Side-chain replacements in an antibody Fv modeled against ribosomal protein bS20

Target, small ribosomal subunit protein bS20 from Verrucomicrobiota: MMPNTKSAERRVRSTERRRLRNRRVTGKLRRIEKQFRALVTAGKKAEAAAALVEVTSAYAKAAKSGIVHARTADRKKSRLALSVNRIK

Starting antibody Fv: VH: QVQLVQSGAEVKKPGSSVKVSCKASGYTLTGSYAEWVRQAPGQGLEWMGIINTSKGTPDYNQRFKGRVTITADESTSTAYMELSSLRSEDTAVYYCARDASEKEPEEILWGQGTLVTVSS VL: DIVMTQTPLSLSVTPGQPASISCRSSQSLLFNDINLGLHWYLQKPGQSPQLLIYEVSKRASGVPDRFSGSGSGTDFTLKISRVEAEDVGVYYCMQMLRSPDTFGQGTKLEIK

This is the structural model for those sequences.
Amino acid sequence: MMPNTKSAERRVRSTERRRLRNRRVTGKLRRIEKQFRALVTAGKKAEAAAALVEVTSAYAKAAKSGIVHARTADRKKSRLALSVNRIK
Amino acid sequence: QVQLVQSGAEVKKPGSSVKVSCKASGYTLTGSYAEWVRQAPGQGLEWMGIINTSKGTPDYNQRFKGRVTITADESTSTAYMELSSLRSEDTAVYYCARDASEKEPEEILWGQGTLVTVSS
Amino acid sequence: DIVMTQTPLSLSVTPGQPASISCRSSQSLLFNDINLGLHWYLQKPGQSPQLLIYEVSKRASGVPDRFSGSGSGTDFTLKISRVEAEDVGVYYCMQMLRSPDTFGQGTKLEIK
């Protein structure tokens, strides 16, 4: 069964744009958080604190994109901040 | 000790609306989120939606098709859930739940539940 | 919506014996190699739900260590090493990674 072609074509293009955006947001977040965790593990407090700004922004973007629930993103951001505060 | 106290049971006719309140008493909670969950008799739990009580920004389960409105009054530490266009299948116990803390979810507080009965 | 499927839906256990409840999600709950959004609740008869396990394996405050959670991705397990009479009720897994938050169907635990 074929749907209305104009409506179906608009939906397919919209879905593809969203999928690509979500993939870019997720990929950036993974790279940034990995770098951040490495700094925390290495005990580099000042560098980790600087990296925290970018990680926090990336989680906010992921929540806006619907990739992760805002409540979960907010908890993650709070825990990342706490992990920096615990570096000696 | 903090408790979540919900408004009392209600009996409603189909097509009407109900508004359930959920007040934190004792101490001010540091968590920003309040959520609503319902349970029909003999059934499981169903998530209705959530609100960031500081920002007033809600997020809803779309299965309710815009019938649910969740609000909060930070000055009274009270969250509200309003369900409109009630149907008999909306008969349920309605629970609120709130994070005790913003950082760790090791304790999530639950209200006592509010029975809403929809009968014709 | 992420569908959460629990097995078994009903469990009858002799006191002192172990119990195991499985929860499967229709989509991976991994996010940056962490399962932040998988929780377990217990609803005792006539009571509101109470948090047992959060983020797969972390016990909530006051929960005895005979309760443990494990799993990753799509497959998760709640274990009770020795069931006691007070453990009677309905157990739910829940995901809150993606809106809407969703619960499993529940597993009713009874004492033989």

The site is largely helical and rich in basic residues. Target Leu29, Tyr59, Ile67 and Val68 form a nonpolar patch facing the light chain, and the loop ending at target His69 leads into a helix bearing Arg71, Asp74, Arg75, Lys76 and Arg79. Antibody residues are marked HC (heavy chain) or LC (light chain) and numbered sequentially along each chain; unmarked residues belong to the target. All structures and binding outcomes here are predictions from modeling, not measurements. Each variant is made from the running best, initially the starting design, and compared with it.

In the HC Tyr33Thr variant, the predicted interaction with the target is greatly weakened. The CDR-H1 tyrosine lies against target Arg71 and Asp74 and hydrogen bonds to the latter. The variant cannot be placed reliably, but threonine is probably too short to supply either the ring's surface or its distant hydroxyl.

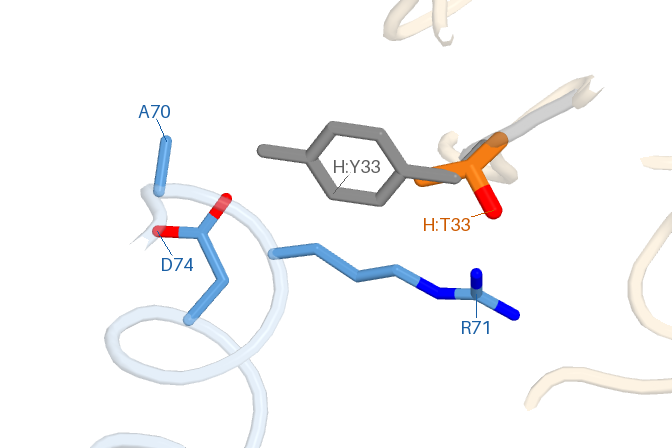
HC Tyr33Thr is overlaid on the earlier pose near target Ala70, Arg71 and Asp74, with the old side chain gray, the new one orange and target residues blue. In every panel, a dashed line is a polar contact in that particular model; the text goes by what most predictions agree on, which may be fewer bonds.

With LC Met96Pro, computed binding comes out far weaker than for the running best. This CDR-L3 methionine contacts target Arg71 and makes a backbone hydrogen bond to Thr72. Proline shortens the side chain and restricts the backbone, so it may disturb both interactions, although the variant's binding geometry is uncertain.

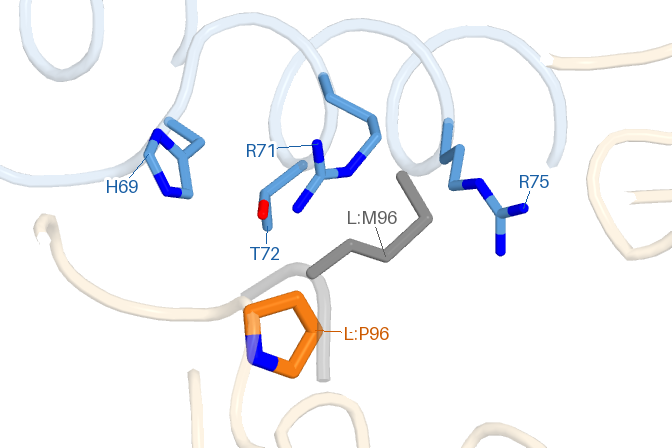
LC Met96Pro is shown with target His69, Arg71, Thr72 and Arg75.

Bearing the HC Pro105Gln replacement, the antibody is predicted to bind less strongly. The CDR-H3 proline rests against target Arg75, whereas no dependable contacts can be assigned to glutamine. A flexible polar residue plausibly gives up both a compact packing surface and some of the loop's rigidity.

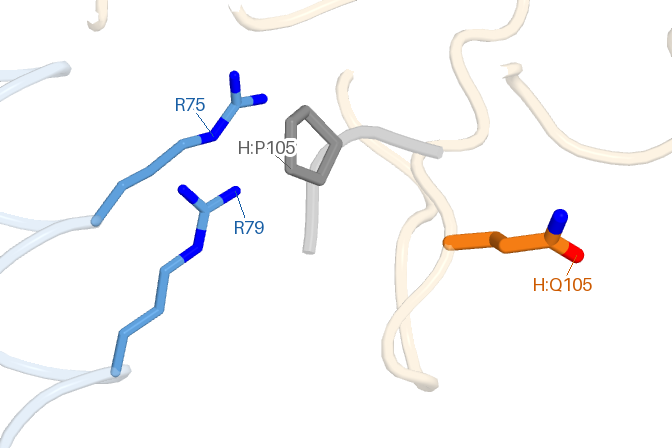
HC Pro105Gln is superimposed on the earlier pose beside target Arg75 and Arg79.

Predicted affinity following HC Ile108His/LC Phe31Leu turns out much lower. HC Ile108 in CDR-H3 only grazes target Arg71, while LC Phe31 in CDR-L1 sits against Leu29, Tyr59 and Val68. Losing an aromatic ring from that patch is a reasonable explanation, but the modeled complex is unreliable and neither replacement is tested alone.

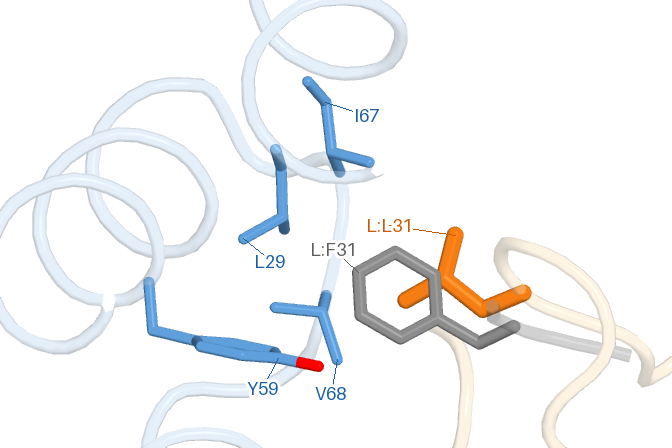
LC Phe31Leu is overlaid on the earlier pose among target Leu29, Tyr59, Ile67 and Val68.

One would expect the HC Asp99Gln variant to bind far more weakly than the running best. The CDR-H3 aspartate forms salt bridges with target Arg71 and Arg75. Where glutamine would sit is unclear, but its neutral amide cannot balance the charge of two arginines, which likely contributes to the loss.

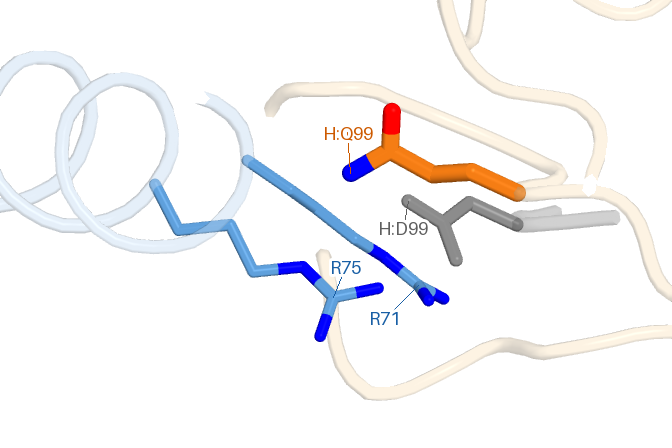
HC Asp99Gln is laid onto the earlier pose with target Arg71 and Arg75.

In the LC Leu97Arg variant, the modeled interaction is severely weakened. The CDR-L3 leucine shares a main-chain hydrogen bond with target His69, and the variant gives no trustworthy arrangement. Arginine could in principle keep that bond, so the contact alone does not explain the result; added positive charge near a basic surface may be responsible.

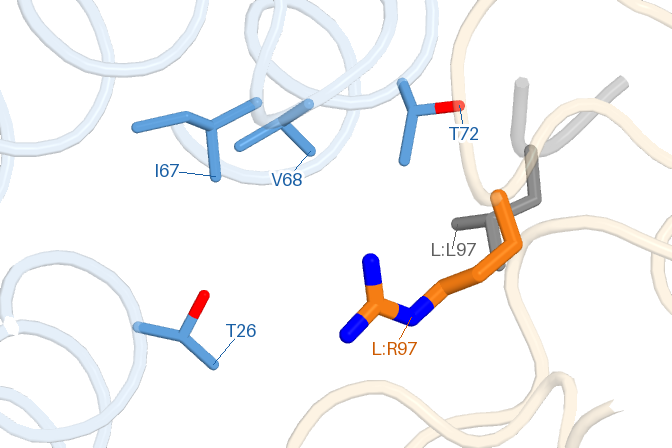
LC Leu97Arg appears with target Thr26, Ile67, Val68 and Thr72.

With HC Asp99Ile, predicted binding comes out weaker than for the running best. Isoleucine, whose placement remains unresolved, cannot reproduce the salt bridges to target Arg71 and Arg75. This again points to a need for the carboxylate, though the contacts do not show why the penalty is milder than with glutamine.

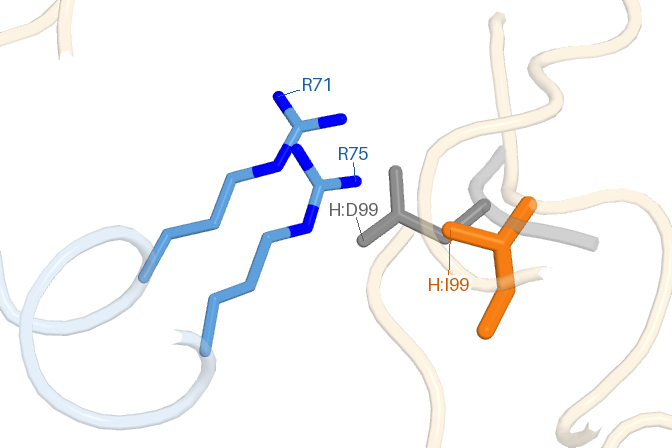
HC Asp99Ile is overlaid on the earlier pose near target Arg71 and Arg75.

Carrying LC Arg98Phe, the antibody is expected to bind less strongly. This CDR-L3 arginine lies against target Ile67 and hydrogen bonds to its backbone. The new contacts are uncertain, but a phenyl ring cannot donate such a bond, suggesting that a basic residue can be useful against this target when it has a specific partner.

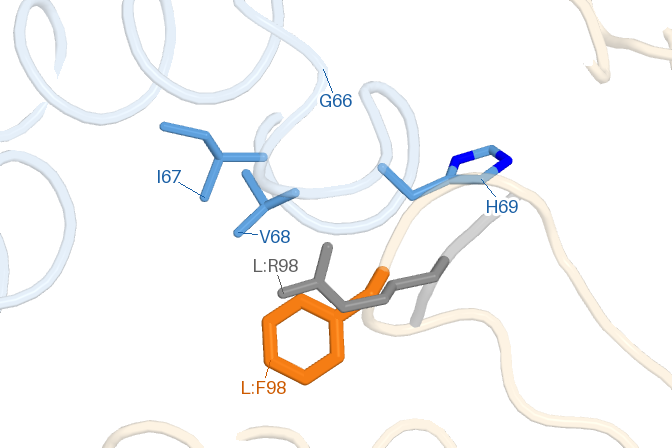
LC Arg98Phe is shown beside target Gly66, Ile67, Val68 and His69.

Computed affinity following HC Asp99Gly turns out far lower. Glycine removes the side chain that pairs with target Arg71 and Arg75 and may also loosen CDR-H3; no reliable complex emerges. An amide, a branched hydrocarbon and glycine all fall short here, and the missing negative charge is the simplest shared explanation.

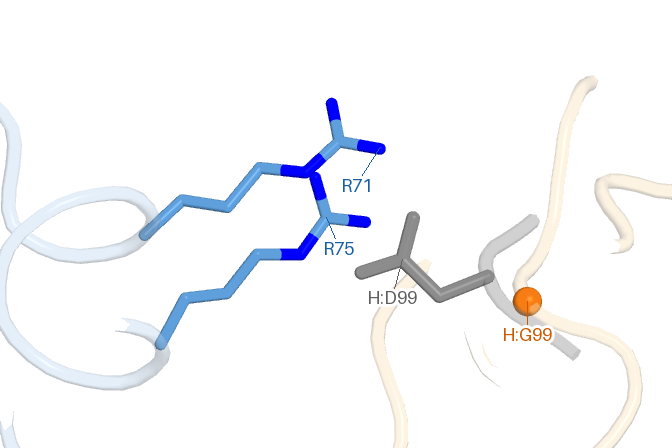
HC Asp99Gly is superimposed on the earlier pose with target Arg71 and Arg75.

One would expect the LC Asn32Pro variant to bind more tightly than the running best. The CDR-L1 asparagine contacts target Arg30 and hydrogen bonds to Glu33 and Tyr59, whereas proline gives up those bonds and settles against Leu29 and Arg30. Its neighbors also gain packing, LC Phe31 with target Thr26 and Ile67, and LC Asp33 with target Arg30. Proline may hold the loop in a shape that fits the nonpolar patch well enough to outweigh the lost bonds. The replacement is carried forward.

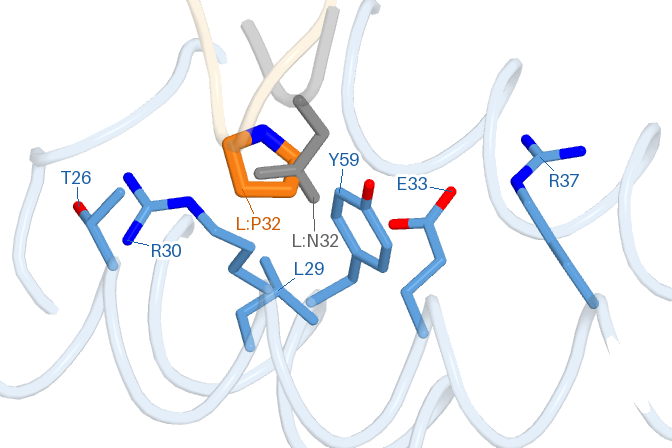
LC Asn32Pro is shown with target Thr26, Leu29, Arg30, Glu33, Arg37 and Tyr59.

In the HC Tyr33Trp/LC Leu97Val variant, the predicted interaction is greatly weakened. In the running best, the tyrosine engages target Arg71 and Asp74, and the leucine touches Val68 while keeping its main-chain bond to His69. Tryptophan is bulkier and lacks the hydroxyl, and valine has less reach than leucine. Either could matter, and with no dependable structure the cause remains open.

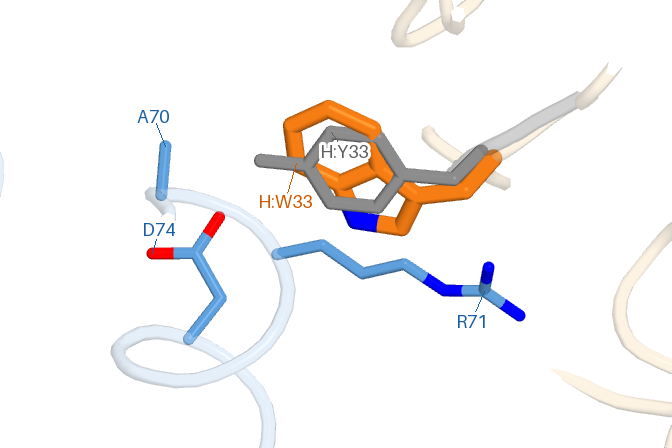
HC Tyr33Trp is laid onto the earlier pose near target Ala70, Arg71 and Asp74.

With LC Pro32His/LC Leu97Arg, modeled binding comes out much weaker than for the running best. The variant, which cannot be positioned with confidence, loses the proline facing target Leu29 and Arg30 and the leucine facing Val68. LC Leu97Arg alone is strongly unfavorable in the starting design and could account for this result, so little can be concluded about histidine.

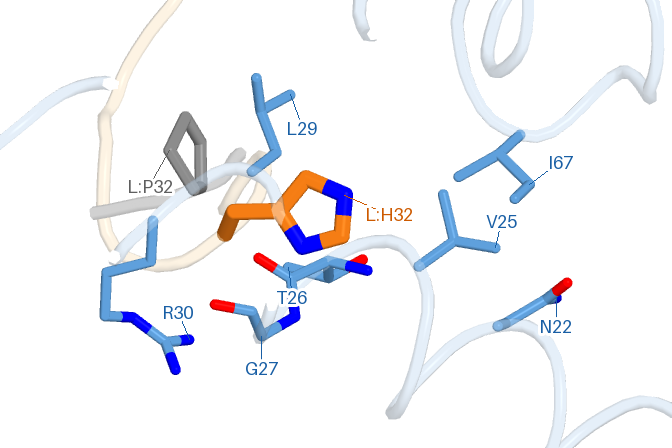
LC Pro32His is overlaid on the earlier pose with target residues including Thr26, Leu29, Arg30 and Ile67.

Bearing LC Phe31Met, the antibody is predicted to bind less strongly. Phenylalanine spans target Thr26, Leu29, Tyr59, Ala62, Ile67 and Val68. Methionine retains only Tyr59 and Val68, and LC Leu36 also loses its contact with target Thr72. Hydrophobicity alone thus seems insufficient, since a broad, rigid ring covers this patch better than a narrow, flexible chain.

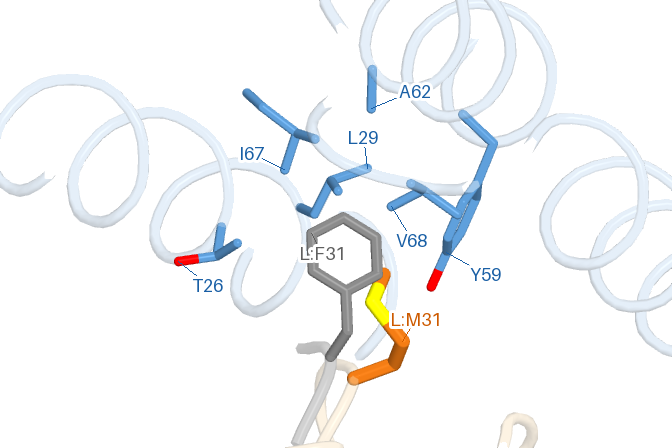
LC Phe31Met appears among target Thr26, Leu29, Tyr59, Ala62, Ile67 and Val68.

Predicted affinity following HC Tyr33Asp turns out much lower. The ring that meets target Arg71 and Asp74 gives way to a short carboxylate whose position is uncertain. Repulsion from Asp74 is possible, but neutral threonine also fares badly, so loss of the tyrosine's reach and packing is the more general inference.

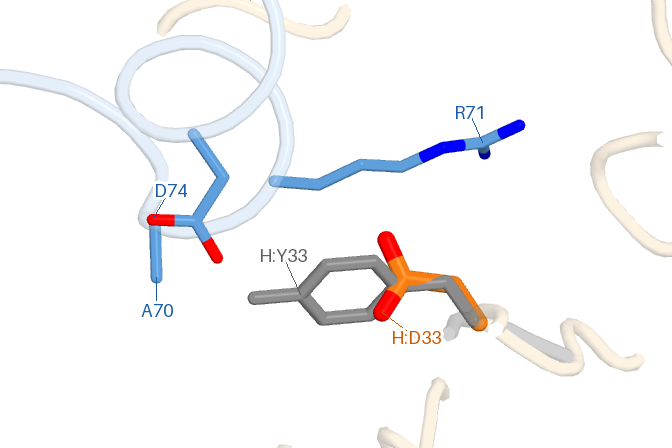
HC Tyr33Asp is superimposed on the earlier pose beside target Ala70, Arg71 and Asp74.

One would expect the LC Asp101Phe variant to bind far more tightly than the running best. The CDR-L3 aspartate hydrogen bonds to target His69, while phenylalanine packs against it. His69 gains a hydrogen bond from HC Asp59 and loses contact with HC Ile50. Farther away, HC Asp99 and HC Pro105 gain packing with target Arg75 and Ser78, respectively, and LC Asp33 loses a salt bridge to target Arg30. The histidine apparently benefits from an aromatic neighbor while another residue meets its need for a polar partner. This replacement joins LC Asn32Pro in the running best.

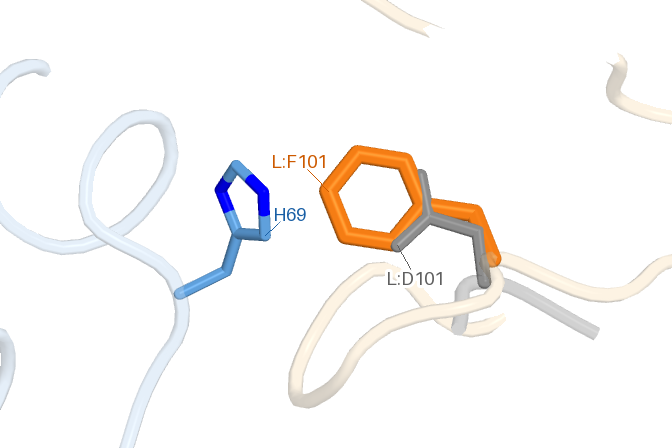
LC Asp101Phe is shown with target His69.

In the LC Leu36Val variant, the computed interaction is essentially preserved. Both side chains contact target Thr72 and Lys76 from CDR-L1, which suggests that a smaller aliphatic group suffices here. With no clear gain, the running best keeps leucine.

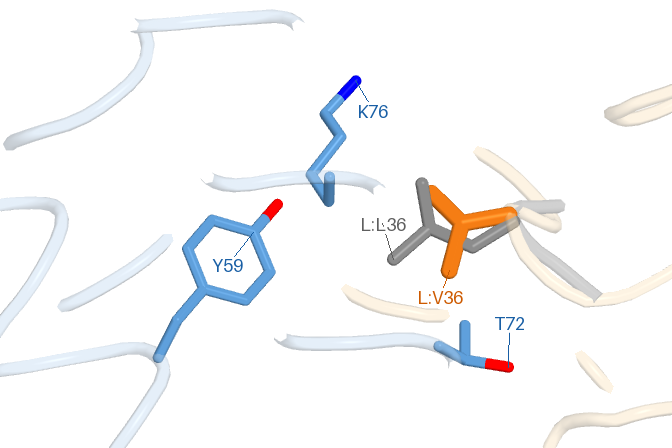
LC Leu36Val is shown near target Tyr59, Thr72 and Lys76.

With LC Phe101Ser, predicted binding comes out weaker than for the running best. Serine hydrogen bonds to target His69 in place of the ring's packing. HC Ile50 and LC Met96 gain contact with His69, but HC Asp59 loses its bond to it, and packing is lost between HC Asp99 and target Arg75 and between HC Pro105 and target Leu82. Both serine and aspartate trail phenylalanine, so its advantage probably involves the ring itself as well as any effect of removing a charge.

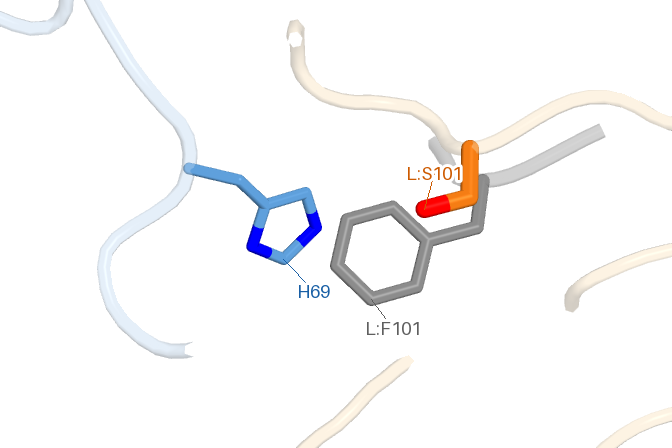
LC Phe101Ser appears beside target His69.

Bearing HC Ser101Pro/LC Ile34Glu, the antibody is predicted to bind more strongly. In CDR-H3, the serine's backbone hydrogen bond to target Arg75 disappears, and proline makes no persistent contact. In CDR-L1, an isoleucine that scarcely reaches target Lys76 becomes a glutamate that forms a salt bridge with it, despite lying near the like-charged target Glu33. Salt bridges also appear from HC Glu106 to target Arg75 and from LC Asp33 to target Arg30. HC Glu104 gains packing with Arg79, while HC Pro105 loses its backbone bond to Arg75 and its contacts with Ser78 and Arg79. Better charge pairing may explain the net gain, but neither replacement can be credited separately. Both are carried forward.

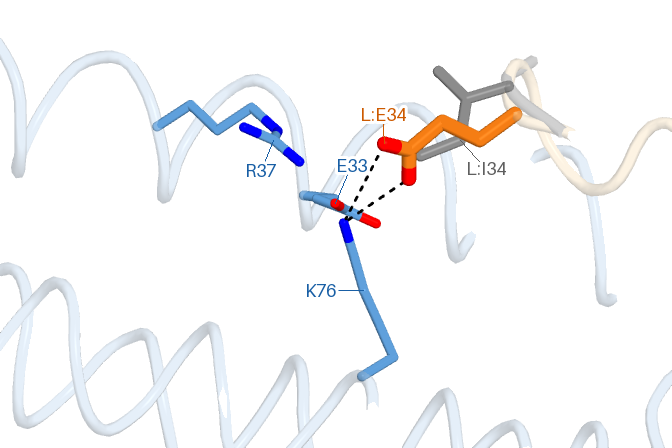
LC Ile34Glu is shown with target Glu33, Arg37 and Lys76.

The best design overall carries HC Ser101Pro/LC Asn32Pro/LC Ile34Glu/LC Asp101Phe. Its interface is modeled with confidence, and its predicted binding is far stronger than that of the starting design.

Final antibody Fv: VH: QVQLVQSGAEVKKPGSSVKVSCKASGYTLTGSYAEWVRQAPGQGLEWMGIINTSKGTPDYNQRFKGRVTITADESTSTAYMELSSLRSEDTAVYYCARDAPEKEPEEILWGQGTLVTVSS VL: DIVMTQTPLSLSVTPGQPASISCRSSQSLLFPDENLGLHWYLQKPGQSPQLLIYEVSKRASGVPDRFSGSGSGTDFTLKISRVEAEDVGVYYCMQMLRSPFTFGQGTKLEIK

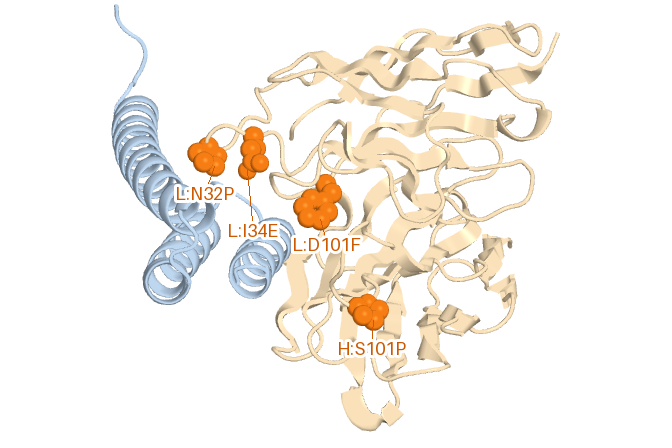
The whole final complex shows the target in pale blue and the antibody in pale orange, with side chains that differ from the start as orange spheres.

Against this target, the predictions favor close packing on the nonpolar patch and the adjoining loop. Phenylalanine at LC 31 covers the surface around target Leu29, Tyr59 and Val68, proline at LC 32 extends that coverage, and phenylalanine at LC 101 meets target His69, with HC Asp59 as its polar partner. Tyrosine is preferred at HC 33, where it reaches target Arg71 and Asp74. LC Met96, LC Leu97 and LC Arg98 are best retained for their packing and their hydrogen bonds involving backbone, while LC 36 accepts leucine or valine.

Along the basic helix, the predictions favor acidic side chains. The clearest case is aspartate at HC 99, facing target Arg71 and Arg75. Glutamates at HC 104, HC 106, LC 34 and LC 55 make further modeled salt bridges across target Arg75, Lys76 and Arg79, although none is tested individually. The changes to avoid are neutralizing HC 99, shrinking HC 33, removing the rings at LC 31 or LC 101, and placing proline at LC 96, arginine at LC 97, phenylalanine at LC 98 or glutamine at HC 105. A hydrogen bond is not always worth keeping, since at LC 32 and LC 101 the predictions prefer a well-fitted nonpolar residue.